Minibinder designs against YtxC

A phenylalanine on a target helix, contacted by both helices of the starting binder, marked this site on YtxC, a putative sporulation protein from Clostridium. Structures and binding outcomes alike came from computation, and none was measured.

Target sequence, possibly a single domain: MYKRQIIDSSNIYYMNKKNEIMDEILECIRETDEINIEGFLTFRTKSLEKKLKVIIEKVVEEYIVEKEYNEFIKLLKYFVNIQESRIDEVNIIIYKDGNYIIKDKNGIDITKELFKEFVSNNMSLEINLDDILISGLITYCPEKIVIHCVENCLNKELINTINNVFLKKVVYCNNCETCRKINKQYRE

Starting 68-residue binder: PTREERRQLKLAEIRLAFKFVVFANMALLRSRRANVGIASPGTVARNRAQHRRNMAELRSLIRQYEGA

Backbone model:
Amino acid sequence: MYKRQIIDSSNIYYMNKKNEIMDEILECIRETDEINIEGFLTFRTKSLEKKLKVIIEKVVEEYIVEKEYNEFIKLLKYFVNIQESRIDEVNIIIYKDGNYIIKDKNGIDITKELFKEFVSNNMSLEINLDDILISGLITYCPEKIVIHCVENCLNKELINTINNVFLKKVVYCNNCETCRKINKQYRE
Amino acid sequence: PTREERRQLKLAEIRLAFKFVVFANMALLRSRRANVGIASPGTVARNRAQHRRNMAELRSLIRQYEGA
Repeated sequence: MYKRQIIDSSNIYYMNKKNEIMDEILECIRETDEINIEGFLTFRTKSLEKKLKVIIEKVVEEYIVEKEYNEFIKLLKYFVNIQESRIDEVNIIIYKDGNYIIKDKNGIDITKELFKEFVSNNMSLEINLDDILISGLITYCPEKIVIHCVENCLNKELINTINNVFLKKVVYCNNCETCRKINKQYRE
Repeated sequence: PTREERRQLKLAEIRLAFKFVVFANMALLRSRRANVGIASPGTVARNRAQHRRNMAELRSLIRQYEGA
């Protein structure tokens, strides 16, 4: 999902720049006269080169970012594969405001326990909880990850990363008792 | 220490390195997201450089683990 959004933005930008280049070429053809052809072509060529450079830089940047992300995912997959699982099931329960809690297979809230190893270092910097979740999932290597009410998640990058690392271990739920409570209004 | 104890110690070292890689990678993604506005080119470059350094260290630790 995140990759598609990045690719879509780059495609739109590329298409717009392509159209601009085509318009420039067509206008150059209409404006060309014999007296200033070489000077005009030199000017138009510099403008076209500048626009092509911007497009090329964007495409290269997107390729580098995608490559770096894929290398990151590959290493995470490897690391998960060489570790023993420390927990059978993790339930990520996402509320309508985008906040979430983590429960084990028995419904016990393990959010604080999952996160404490990474925040107990008295870090004074603001830490993104989504990053800590990813780190905690990699540390515990659950056999199954159940994401409840995934449509409520504000950070699609988080969901995409969990999917890409854990693959078939990820299951989505939208109709359990907890999901139904969230969809109507939260009640204990 | 036993072979399994050495393995677990190295895995703990790798887990710590992964923490830094995860934070750096997500910071890089946030700094270049088109929907929030454009981070300065210098900020994106610094985040990319930090991510590459963290990834290089992580790869080195993994090679040490595989060679042990």

That phenylalanine, the target's Phe72, belonged to a hydrophobic stretch with Leu75, Leu76, Tyr78, Phe79 and Ile82, and acidic residues lay nearby. Each design below made one substitution in the current lead, initially the starting binder.

Arg48→Lys, applied to the binder's second helix, yielded predicted binding equivalent to the current lead's. Lysine kept the salt bridge that arginine had made with the target's Glu61, so either positive side chain seemed to serve. Arg48 stayed.

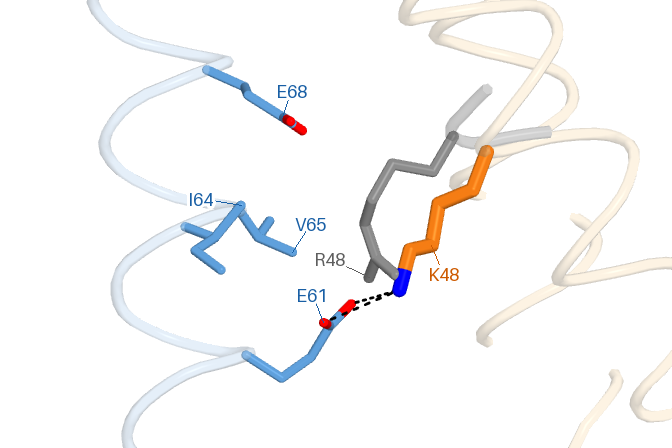
Arg48→Lys near the target's Glu61 and Glu68, with the old side chain gray, the new one orange and target residues blue. Throughout, dashed lines are the polar contacts of just the one model drawn; the text goes by what most predictions agree on, which may be fewer bonds.

Ile62→Leu probably made no difference to binding, going by the prediction. Both isomers lay against the target's Tyr78 from the second helix, suggesting that this contact tolerated a change in branching. The substitution was not kept.

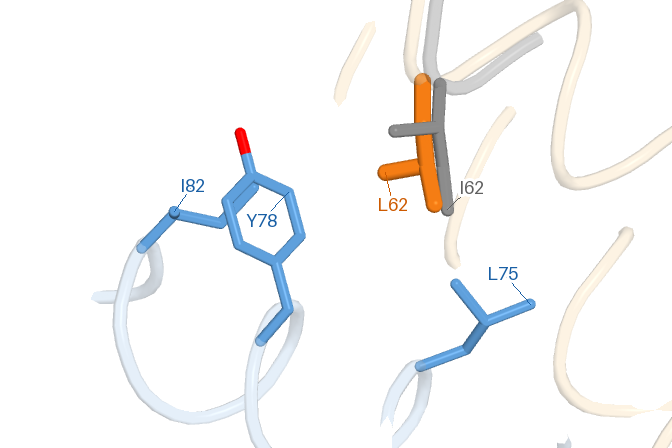
Ile62→Leu beside the target's Leu75, Tyr78 and Ile82.

Predicted binding under Val22→Ala was preserved. Valine, on the first helix, had touched the target's Phe72, Asp131 and Ile134, whereas alanine reached only Phe72. The binder's Met26 and Arg30 also lost contacts, but its Arg15 and Phe18 picked up the target's Ile138, and its Lys19 met Ser135. These gains may have offset the losses. Val22 remained.

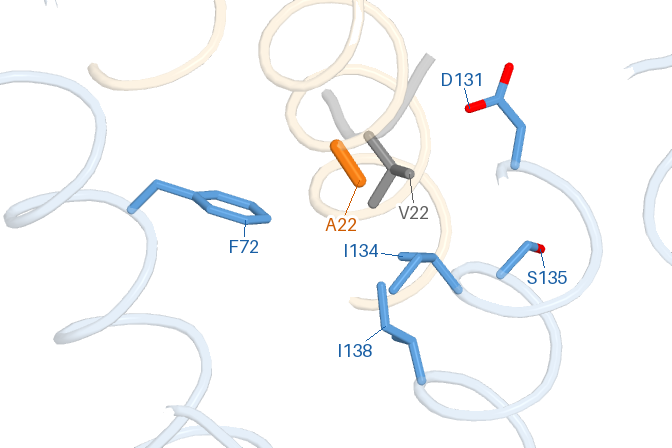
Val22→Ala with the target's Phe72, Asp131 and Ile134.

The Arg7→Lys mutant retained its modelled binding. Arginine, early in the first helix, had hydrogen-bonded to the backbone of the target's Ile82. Lysine found no lasting partner, while the binder's Phe23 gained contact with the target's Met123. The hydrogen bond appeared dispensable, though the lead kept Arg7.

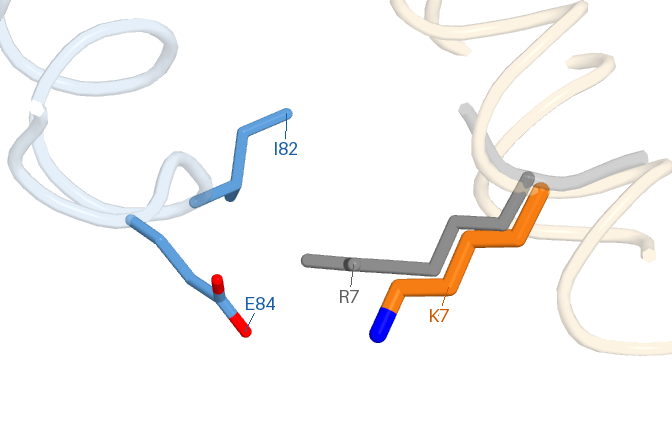
Arg7→Lys near the target's Ile82 and Glu84.

Phe23→Tyr yielded a binder predicted to match the current lead. Phenylalanine, on the first helix, had rested against the target's Ile127, Asp131 and Ile132, and tyrosine leaned on Phe118 instead. One set of ring contacts apparently stood in for the other, and the lead was unchanged.

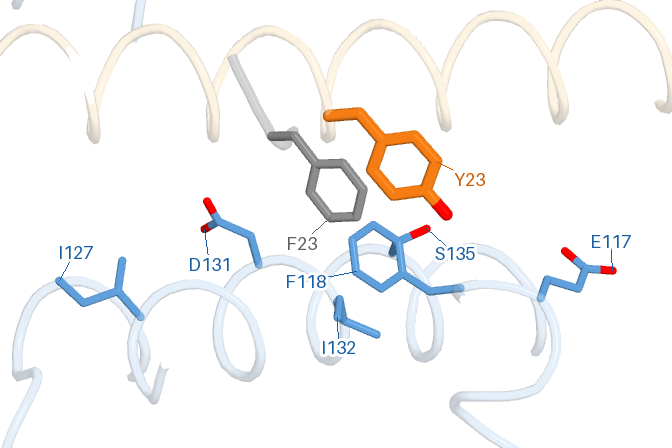
Phe23→Tyr among the target's Phe118, Ile127, Asp131 and Ile132.

Gln8→Glu was expected to make no difference to binding. Neither side chain at this first-helix position engaged the target consistently, which probably left the added negative charge little to act on. It was not adopted.

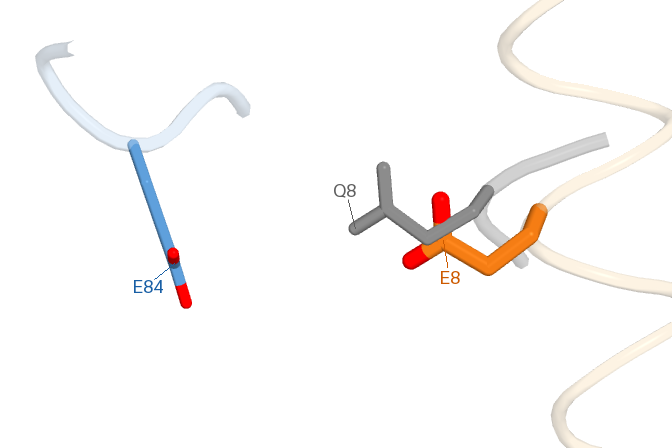
Gln8→Glu near the target's Glu84.

Computed binding under Gln64→Glu was also preserved. This second-helix position lay away from the target with either residue, so there was no contact to gain or lose. Gln64 stayed.

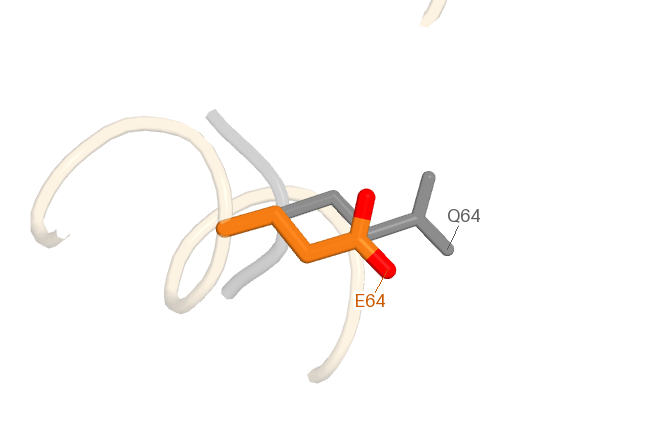
Gln64→Glu, with no target residue near enough to be drawn.

The Arg33→Lys mutant showed essentially unchanged predicted binding. Arginine, late in the first helix, had formed a salt bridge with the target's Glu157, which the shorter lysine did not sustain. That ion pair seemed to contribute little in this pose. Arg33 was retained.

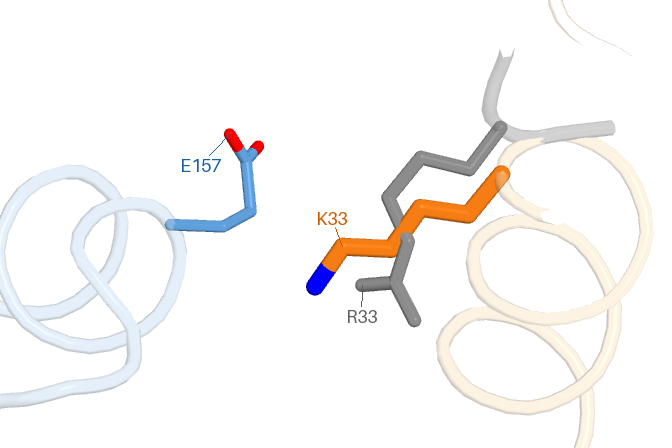
Arg33→Lys with the target's Glu157.

Phe23→Asn gave modelled binding on a par with the current lead. Asparagine gave up the ring's contacts with the target's Ile127 and Ile132 and only grazed Asp131, while the binder's Phe18 gained contact with the target's Ile138. A large hydrophobic group was apparently not required at position 23. The substitution was set aside.

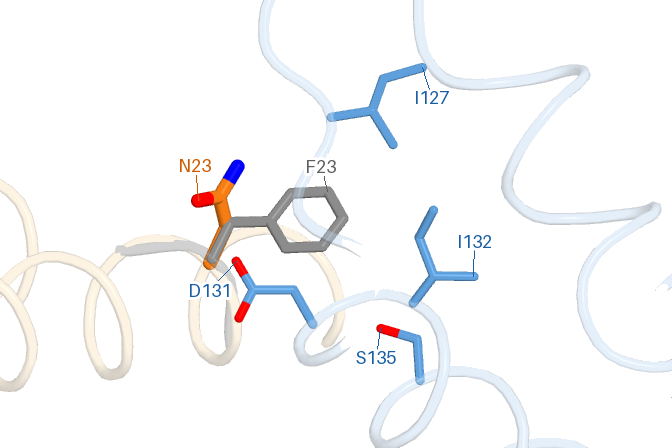
Phe23→Asn near the target's Ile127, Asp131 and Ile132.

Glu66→Trp was predicted to impair binding. Near the end of the second helix, glutamate had both lain against the target's Tyr78 and hydrogen-bonded to it. Tryptophan kept the packing without the bond, and the binder's Phe23 lost touch with the target's Ile127. A carboxylate is a good acceptor for a tyrosine hydroxyl, a role that an indole probably could not fill. Glu66 stayed.

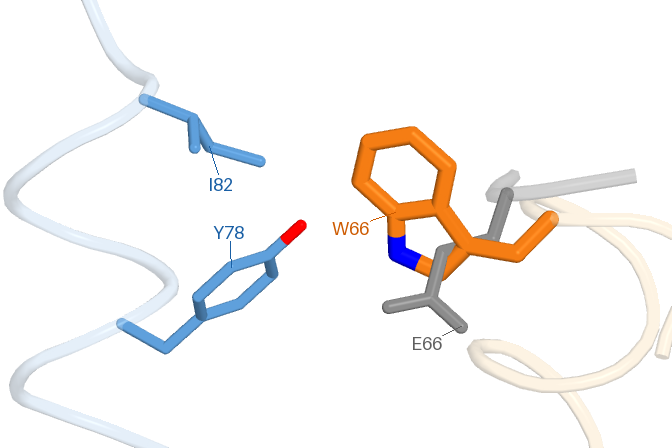
Glu66→Trp beside the target's Tyr78 and Ile82.

Predicted binding under Arg32→Gln was preserved. Arginine, late in the first helix, had packed against the target's Val65, whereas glutamine merely brushed Val65 and Glu61. Removing the charge and weakening that contact had no evident net effect, so the lead stood.

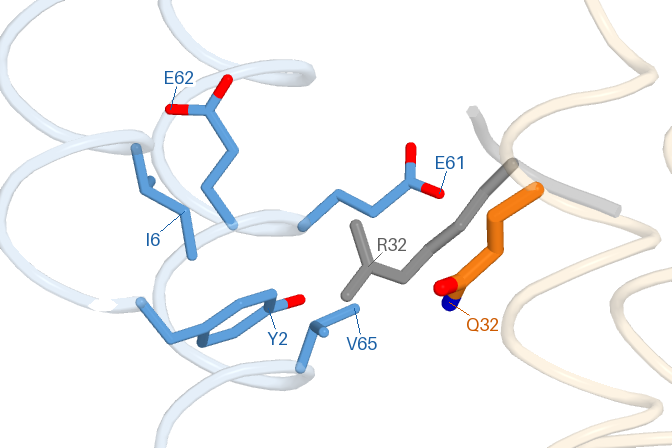
Arg32→Gln near the target's Glu61, Glu62 and Val65.

The Phe23→His mutant showed enhanced predicted binding. In place of phenylalanine's packing against the target's Ile127, Asp131 and Ile132, histidine formed a hydrogen bond to Asp131. An imidazole can donate such a bond to a carboxylate, and neither tyrosine nor asparagine had made it, so a well-placed donor plausibly accounted for the gain. This design became the current lead, and His23 was carried forward.

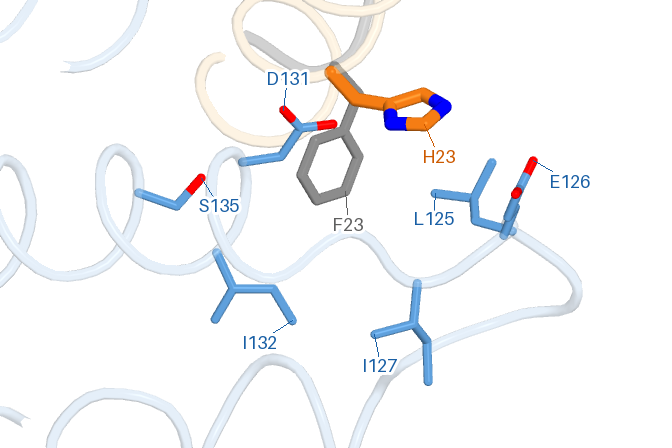
Phe23→His with the target's Ile127, Asp131, Ile132 and Ser135.

Val36→Ile, applied to the His23 lead, yielded equivalent computed binding. Neither residue held on to the target from this position in the loop between the helices. Elsewhere, the binder's Arg32 gained a salt bridge with the target's Glu62 and its His51 met Phe72, without apparent benefit. Val36 remained.

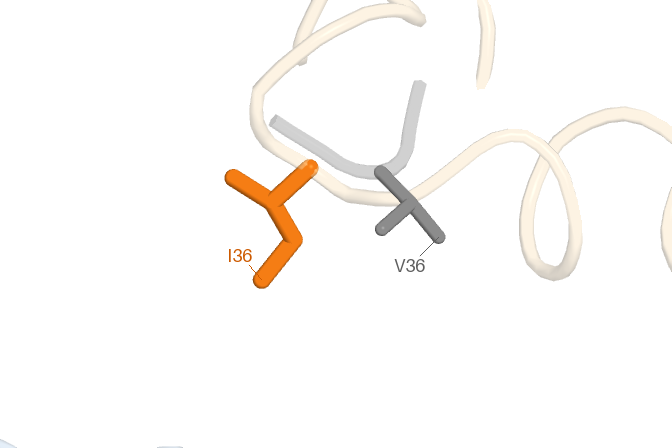
Val36→Ile, with the old binder laid onto the new pose and no target residue close enough to be drawn.

Glu66→Leu probably impaired binding, according to the prediction. Like tryptophan, leucine still touched the target's Tyr78 but made no hydrogen bond to it. With an aromatic and an aliphatic replacement both falling short, the lost bond was a likelier cause than bulk. Glu66 was again kept.

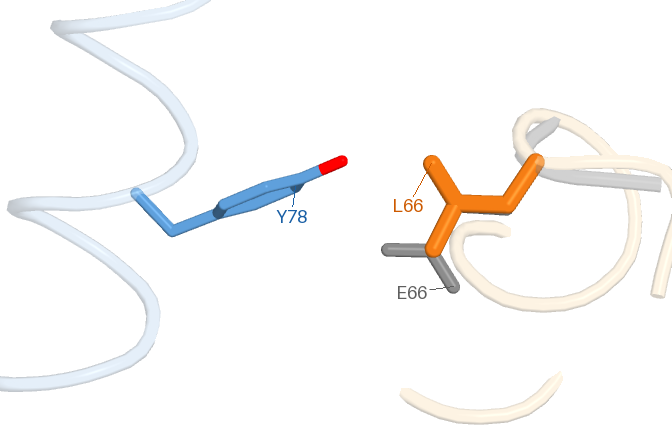
Glu66→Leu beside the target's Tyr78.

Predicted binding under Arg32→Met was greatly improved. In the current lead, arginine had formed a salt bridge with the target's Glu61 as well as packing against Val65. Methionine kept only the Val65 contact, and the binder shifted on the target. Its Arg7, Leu11 and Ile14 let go of the target's Ile82 and Phe79. Meanwhile its Arg15 came against the target's Arg86, Leu16 met Glu117, and Lys19 hydrogen-bonded to the backbone of Leu114.

Methionine's flexible, nonpolar side chain suits a valine neighbor and may have let the helix settle differently. Glutamine had removed the charge to no effect, albeit before His23 was present, so neutrality alone seemed an insufficient explanation. The local contact did not account for so large a gain, which may have come from the new pose. The design with His23 and Met32 became the current lead.

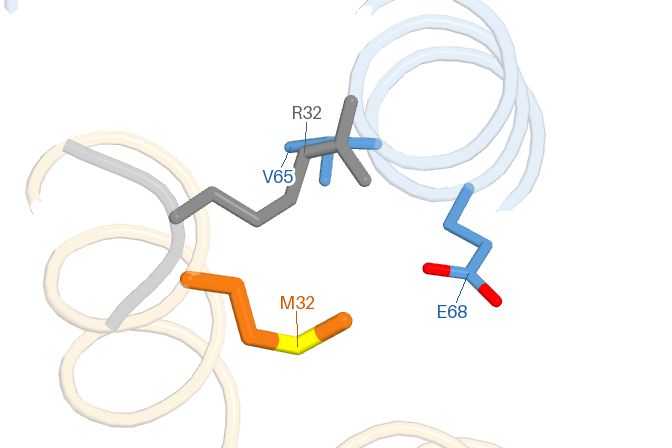
Arg32→Met near the target's Val65 and Glu68, with the old binder laid onto the new pose.

The Lys19→Asn mutant showed sharply diminished predicted binding. From the first helix, lysine had bonded to the target's Leu114 backbone, formed a salt bridge with Glu117, and lain along Phe118, Ser135 and Thr139. The short, neutral asparagine kept the Phe118 contact and hydrogen-bonded to Ser135, but lost the rest. The pose moved again: the binder's Leu16 and Phe20 left the target's Glu117 and its Arg15 left Arg86, while earlier contacts with Ile82 and Phe79 returned. Lysine's reach and charge therefore seemed to anchor the lead's pose, and Lys19 stayed.

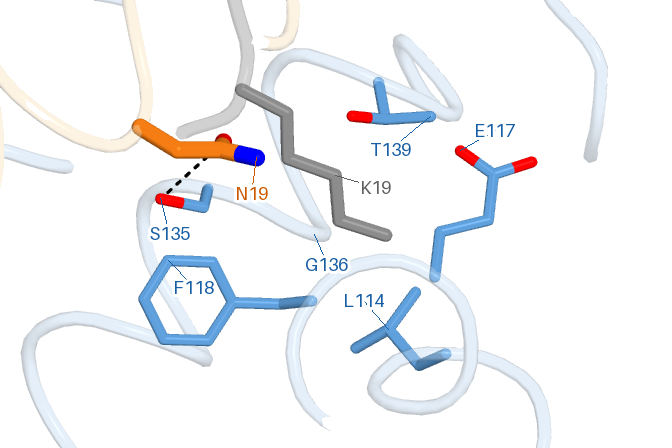
Lys19→Asn among the target's Leu114, Glu117, Phe118, Ser135 and Thr139.

The best design overall was Phe23→His/Arg32→Met, with a confidently modelled interface and predicted binding far better than that of the starting binder.

Final sequence: PTREERRQLKLAEIRLAFKFVVHANMALLRSMRANVGIASPGTVARNRAQHRRNMAELRSLIRQYEGA

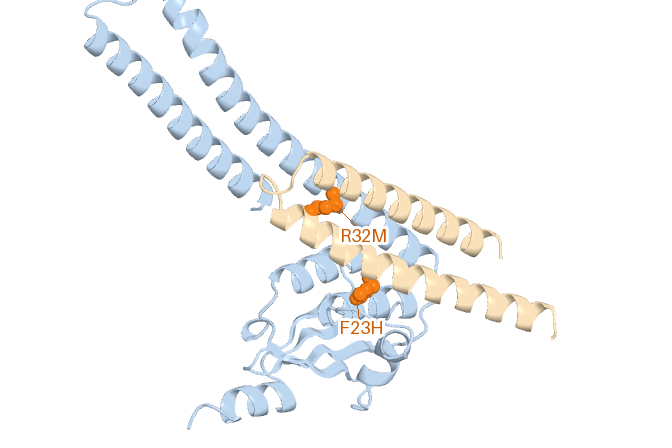
The final complex, with the target pale blue, the binder pale orange and the side chains of Phe23→His/Arg32→Met as orange spheres.

The predictions favored a binder that covered the target's hydrophobic stretch with nonpolar side chains. In the final model, the binder's Phe18, Val22, Met26, Leu29, Met55, Leu58, Ile62 and Tyr65 shared this job from Phe72 to Ile82. Most were never varied, so their importance was inferred from contacts, and positions 22 and 62 tolerated modest changes in the starting binder.

Around that core, the predictions favored a long, positive residue at binder position 19 to reach the target's Glu117 and Leu114 backbone, methionine at 32 against Val65, and a hydrogen-bonding glutamate at 66 for Tyr78. They also favored histidine at 23 beside the target's Asp131, although its hydrogen bond gave way to packing on Phe118, Asp131 and Ile132 in the final pose. The changes to avoid were a short, neutral side chain at 19 and hydrophobic replacements at 66. Swapping arginine for lysine at 7, 33 or 48, or altering positions that lacked a steady target contact, offered no predicted gain.